Client: The target is an HPr family phosphocarrier protein from Neobacillus.

Target sequence: MMQQTVELNNMDVLGLKPITQLVQEASRFHSEISLTHKGRKVNLKSLLGVTTLMLGNKQKVTIETSGQDEKEALEHLLKKLESFS

Starting minibinder: NPPSPAERARILRMLLHAVKQEPHAMRRLFSAFRRARRAGLSAEETKREMRKVNEPGIADFFFEMFAALTEEQLQELQRAIERALQ

Modelled complex:
């Protein structure tokens, strides 16, 4: 299992476009992937689940990956989040 | 305090986006909500019905989002679901 906390930037008012892109990228990996915000953990492969976090700018989230491709998944998703900056 | 008109508009935009991305899941959640509320069920009873069609956290969240909308906005959401599913 691997994890990293990052701060979100360049989210629109509701964060819908970046969230949709993030969920799409997460779905490419075999690992279980979760996103935690303010103590609520959701499946990063579930758009409706991630929507429940009501993410916005300046909020900190923790990405957690666990599985055979956990390192590749974490690295890719961190780069995706950085590209939103 | 109850949601402002601006807050309701933001909620509706988020829901419309969710409908575009997950129309079948949104139809199931919204149909359960509408059936239960039209049958006069309480908030807790309505959440229980919605939990039958999705994870409890997701169901409870979307209950609060739907409950914040006006009837006109609920009708707009229904039309969007219908368009997304043809």
């Amino acid at each position: 299992m691997m994890q990293q906390t990052v701060e979100l930037n360049n989210m629109d008012v509701l964060g819908l476009k970046p969230i949709t892109q993030l969920v799409q990228e997460a779905s490419r990996f075999h690992s279980e992937i979760s996103l935690t915000h303010k103590g609520r953990k959701v499946n990063l492969k579930s758009l409706l689940g991630v929507t429940t976090l009501m993410l916005g700018n300046k909020q900190k989230v923790t990405i957690e990956t666990s599985g055979q491709d956990e390192k590749e998944a974490l690295e890719h998703l961190l780069k995706k989040l950085e590209s939103f900056s | 305090n109850p949601p402002s008109p601006a807050e309701r508009a933001r909620i509706l935009r988020m829901l419309l986006h969710a409908v575009k991305q997950e129309p079948h899941a949104m139809r199931r959640l919204f149909s359960a909500f509408r059936r239960a509320r039209r049958a006069g069920l309480s908030a807790e009873e309505t959440k229980r019905e919605m939990r039958k069609v999705n994870e409890p956290g997701i169901a409870d969240f979307f209950f609060e989002m739907f409950a914040a909308l006006t009837e006109e906005q609920l009708q707009e959401l229904q039309r969007a679901i219908e368009r997304a599913l043809q």

Consultant: All the structures and binding effects we discuss are computed predictions, not measurements.

Client: What does A25E do, in the binder's second helix?

Consultant: Ala25 has no assignable contacts, since the starting design has no reliable placement on the target. The change is predicted to improve binding, and this mutant becomes the running best. Glu25 rests against target Leu48, perhaps because its longer side chain reaches where alanine cannot.

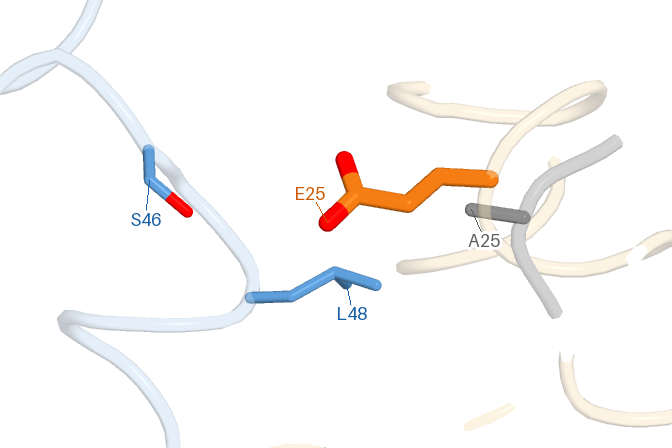
A25E beside target Ser46 and Leu48, with the old side chain gray, the new one orange and target residues blue. Here and below, any dashes link polar atoms that lie close in one sampled model; the discussion ignores those that don't recur across predictions.

Client: And H24R, next door?

Consultant: His24 makes no consistent contact with the target. The modelled interaction gets weaker, so histidine stays. Arg24 finds no partner either, and the contacts don't explain the loss.

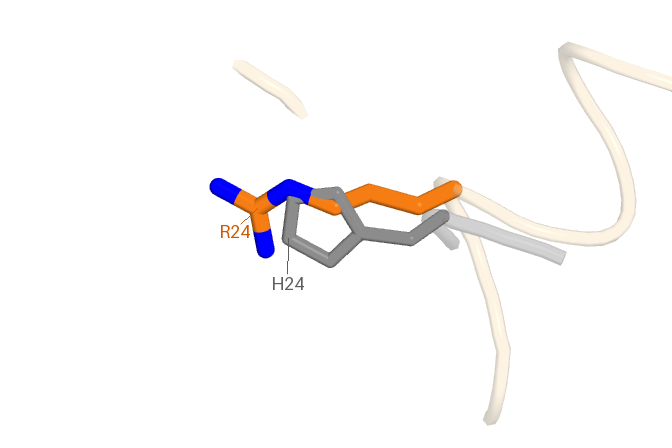
H24R, with no target residue near enough to draw.

Client: What about I58V, in the fourth helix?

Consultant: Ile58 lies against target Leu48 and Gly49. Valine is predicted to impair binding severely and is dropped. The mutant has no dependable docking position. Glycine lacks a side chain, so reaching that surface may take isoleucine's extra carbon.

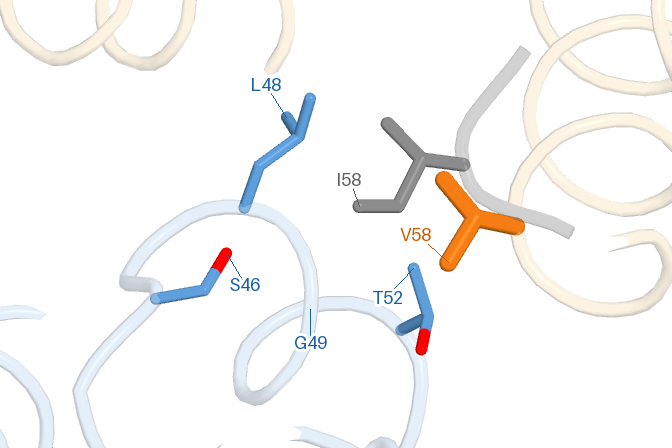
I58V with target Ser46, Leu48, Gly49 and Thr52.

Client: How do M14Y and F62V fare together?

Consultant: Met14, in the first helix, touches target Leu14 and Thr51, while Phe62, in the fourth, touches target Leu48. The pair weakens the modelled interaction and is not kept. The binder now sits differently: Tyr14 meets target Val13, Leu16, Thr51 and Met54 and hydrogen-bonds to the backbone of target Leu14, Gly15 and Leu16, while Val62 meets target Leu16. These contacts apparently don't compensate for the old arrangement, though neither change can be blamed alone.

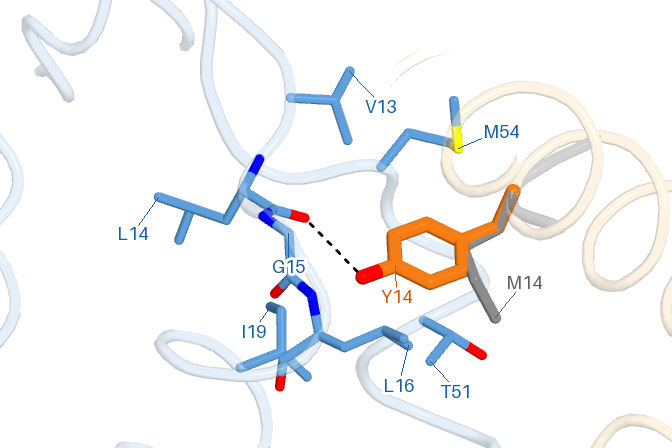
M14Y, with the old binder laid onto the new pose, near target Val13, Leu14, Gly15, Leu16, Thr51 and Met54.

Client: What happens with I58L?

Consultant: This again replaces the isoleucine on target Leu48 and Gly49. The modelled interaction gets much weaker, so Ile58 remains. The mutant cannot be placed with confidence. Leucine matches isoleucine in size and valine matches its branching, which suggests this spot needs both features.

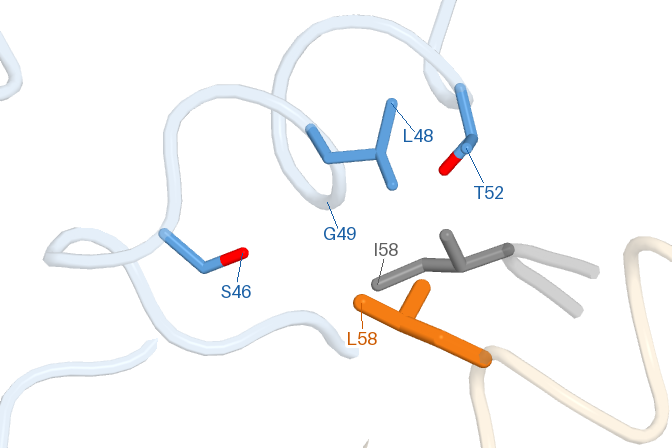
I58L with target Ser46, Leu48, Gly49 and Thr52.

Client: And the charge reversal E22K?

Consultant: Glu22, in the loop after the first helix, leans on target Leu47 and Leu48. Lysine is predicted to impair binding greatly and is discarded. No reliable complex emerges. A positive charge may be unwelcome near target Lys45, although Glu22 shows no salt bridge to it.

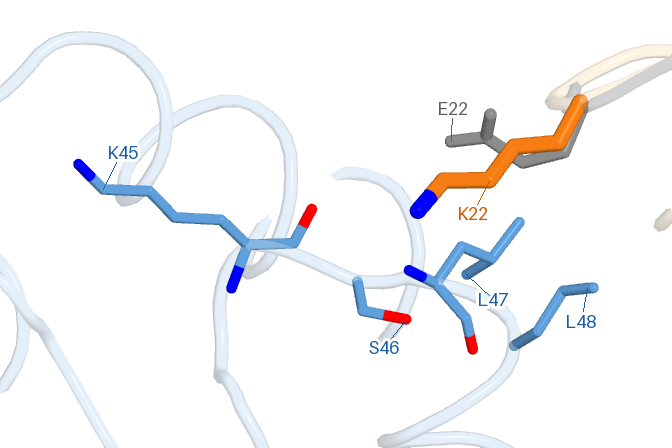
The E22K mutant laid onto the earlier design's pose, beside target Lys45, Ser46, Leu47 and Leu48.

Client: What comes of L16I with M26L?

Consultant: The binder's Leu16, in the first helix, has no stable target contact; Met26, in the second, presses on target Leu48. The modelled interaction becomes far weaker, and both changes are dropped. The mutant's placement is uncertain. Swapping flexible methionine for branched leucine at the interface is the likelier cause, but this pair doesn't isolate it.

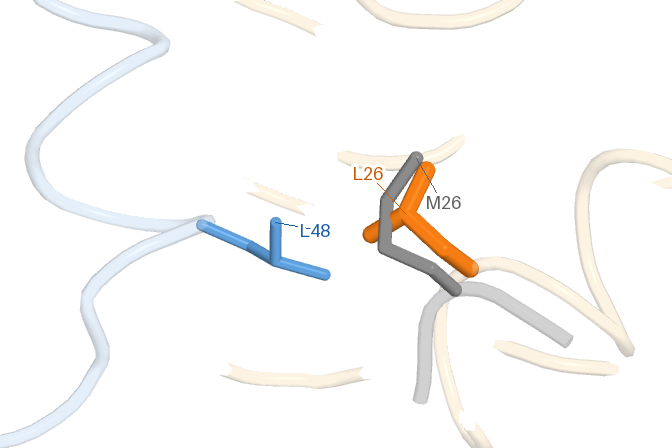
M26L beside target Leu48.

Client: How about H17F, in the first helix?

Consultant: His17 sits against target Leu16 and hydrogen-bonds to target Thr20. The change is predicted to impair binding, so the running best stands. Phe17 still touches target Leu16, but its ring has no nitrogen to make the hydrogen bond, which probably accounts for the loss.

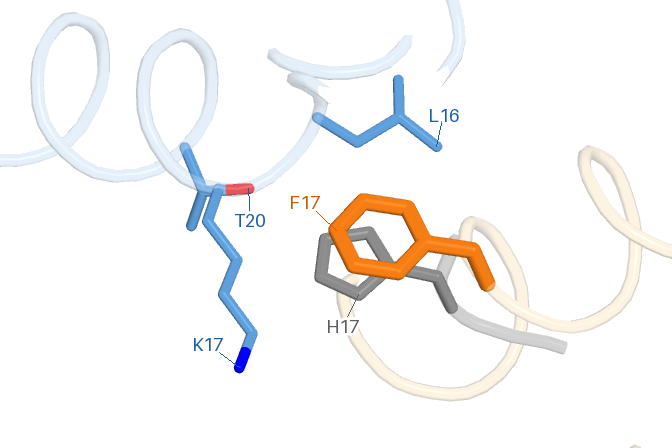
H17F with target Leu16, Lys17 and Thr20.

Client: And E25T plus L29I, both in the second helix?

Consultant: Glu25 rests on target Leu48, which Leu29 only grazes. The modelled interaction is much weaker, and neither change is carried forward. No trustworthy binding position remains. Both new side chains branch close to the backbone, which helices tolerate poorly, and threonine is shorter than glutamate; either could matter.

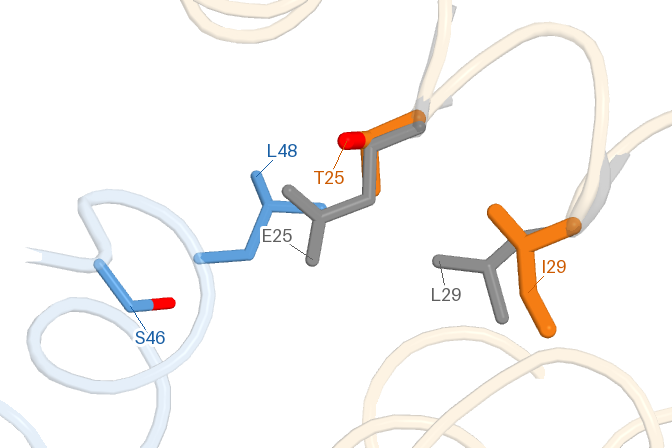
The E25T and L29I mutant laid onto the earlier design's pose, near target Ser46 and Leu48.

Client: What does A18L do?

Consultant: Ala18, in the first helix, just brushes target Leu48. Leucine is predicted to improve binding greatly, and joins Glu25 in the running best. Leu18 packs against target Leu47, and the binder's Met14 gains contact with target Leu16. The larger nonpolar side chain probably fills space that alanine leaves empty beside a hydrophobic patch.

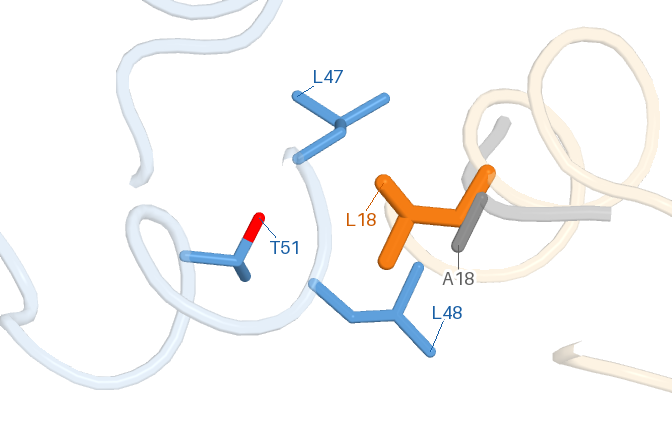
A18L with target Leu47, Leu48 and Thr51.

Client: What about L16I with K20E, on the same helix?

Consultant: Neither Leu16 nor Lys20 of the binder consistently touches the target. Predicted binding is about the same, so the pair is not adopted. The replacements also lack steady contacts, and Met14 loses target Leu14. Tolerance of L16I here adds to the suspicion that M26L causes the earlier pair's loss.

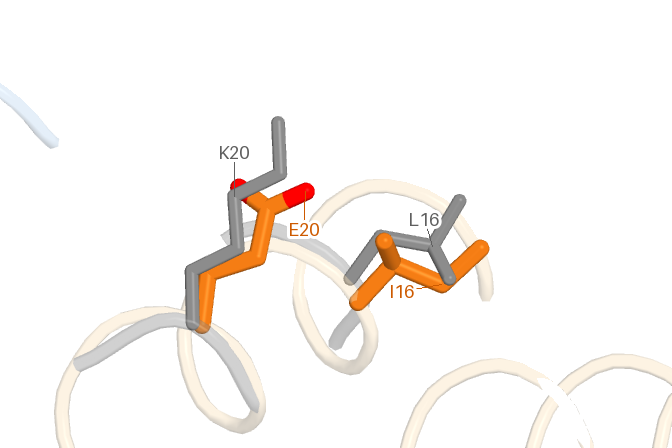
L16I and K20E, with no target residue within drawing range.

Client: And E64D, in the fourth helix?

Consultant: Glu64 has no regular partner on the target. The modelled interaction is essentially unchanged, and glutamate stays. Asp64 has no partner either, so shortening the side chain while keeping its charge seems to matter little.

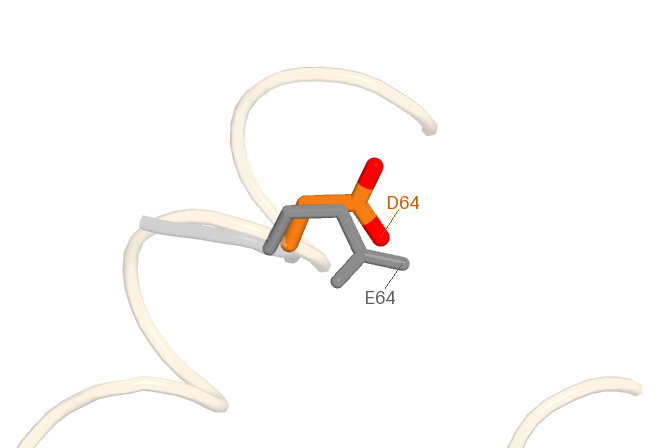
E64D, with no target residue close enough to show.

Client: How does Q21G with E25A turn out?

Consultant: Gln21, at the end of the first helix, contacts target Thr20 and Leu47, and Glu25 contacts target Leu48. Together the changes are predicted to impair binding severely, and both are discarded. Gly21 only skims target Leu47, as Ala25 does target Leu48. Leu18 gains target Leu48 and Thr51, while Met14 loses target Leu14. Trimming both side chains probably uncovers part of the hydrophobic patch, and glycine may loosen the helix, but their shares can't be separated.

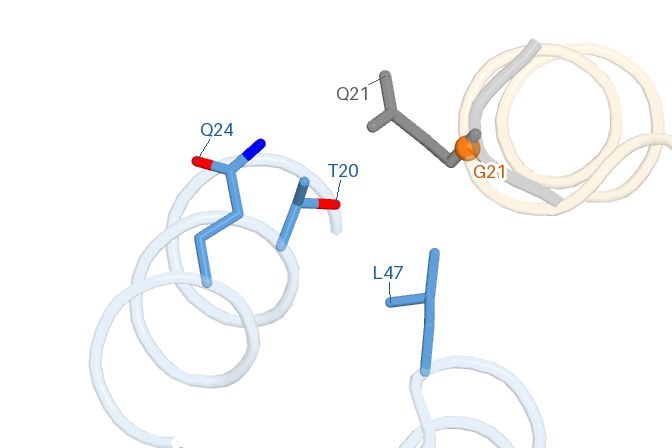
Q21G with target Thr20, Gln24 and Leu47.

Client: And Q21H with M65K?

Consultant: Gln21 touches target Thr20 and Leu47, whereas Met65, in the fourth helix, has no lasting contact. The modelled interaction gets stronger, so both changes enter the running best. His21 keeps the same partners, Lys65 has no steady one, and Met14 loses target Leu14. The ring might fit more snugly, or lysine might suit an exposed position; the contacts don't settle it.

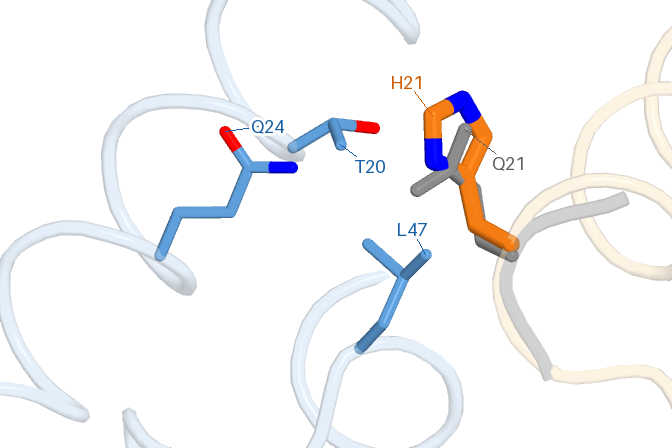
Q21H with target Thr20, Gln24 and Leu47.

Client: What is the effect of L18E?

Consultant: In the running best, Leu18 nestles against target Leu47 and Leu48. Glutamate makes the modelled interaction far weaker, so leucine is retained. The mutant has no convincing placement, plausibly because burying a charge among leucines is costly. Alongside the alanine comparison, this points to a need for nonpolar bulk.

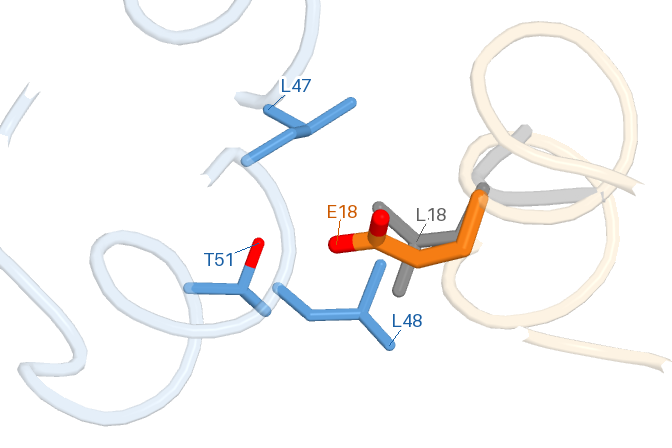
The L18E mutant laid onto the earlier design's pose, near target Leu47, Leu48 and Thr51.

Client: And M14R?

Consultant: Met14 now lies against target Leu16. Arginine is predicted to impair binding greatly and is not kept. Arg14 touches the same leucine, so the contacts alone don't explain the loss, though a charged group may suit this nonpolar neighbor poorly.

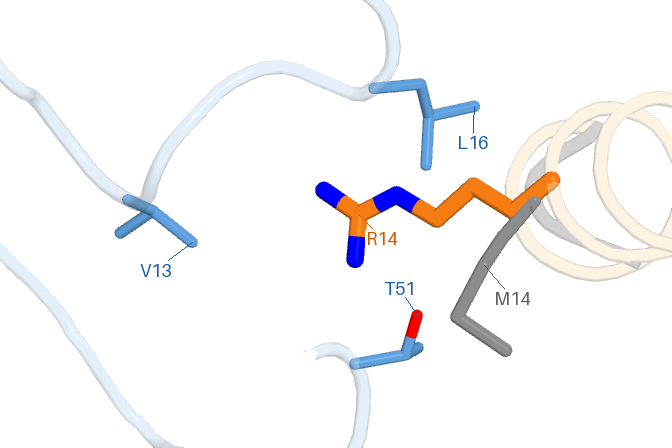
M14R with target Val13, Leu16 and Thr51.

Client: Which design comes out best overall?

Consultant: The one carrying A18L, Q21H, A25E and M65K. It is predicted to bind far better than the starting design, with a confidently modelled interface.

Final sequence: NPPSPAERARILRMLLHLVKHEPHEMRRLFSAFRRARRAGLSAEETKREMRKVNEPGIADFFFEKFAALTEEQLQELQRAIERALQ

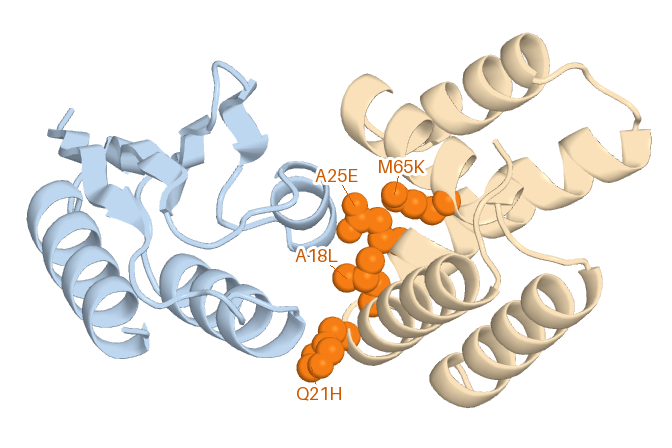
The whole final complex, with the target pale blue, the binder pale orange and side chains that differ from the start as orange spheres.

Client: So what does this target want from a binder?

Consultant: The predictions favor covering target Leu47 and Leu48 with well-fitted side chains. On the binder, that means nonpolar Leu18 against both, Met26 and Phe62 against Leu48, and isoleucine specifically at 58, over target Leu48 and Gly49. Long polar side chains also take part, with Glu22 meeting both leucines and Glu25 meeting Leu48.

Around that center, they favor a hydrogen-bonding ring, His17, at target Thr20, and flexible, uncharged Met14 on target Leu16. The binder's His21 spans target Thr20 and Leu47, though its benefit is not separated from that of Lys65. Its aromatic Phe61 covers target Thr51, Thr52 and Met54, but no mutant tests it.

They disfavor glutamate at binder position 18, arginine at 14 or 24, lysine at 22, phenylalanine at 17, and trimming 21 and 25 together. Even valine or leucine at 58 is predicted to be very costly, so shape appears to matter as well as hydrophobicity.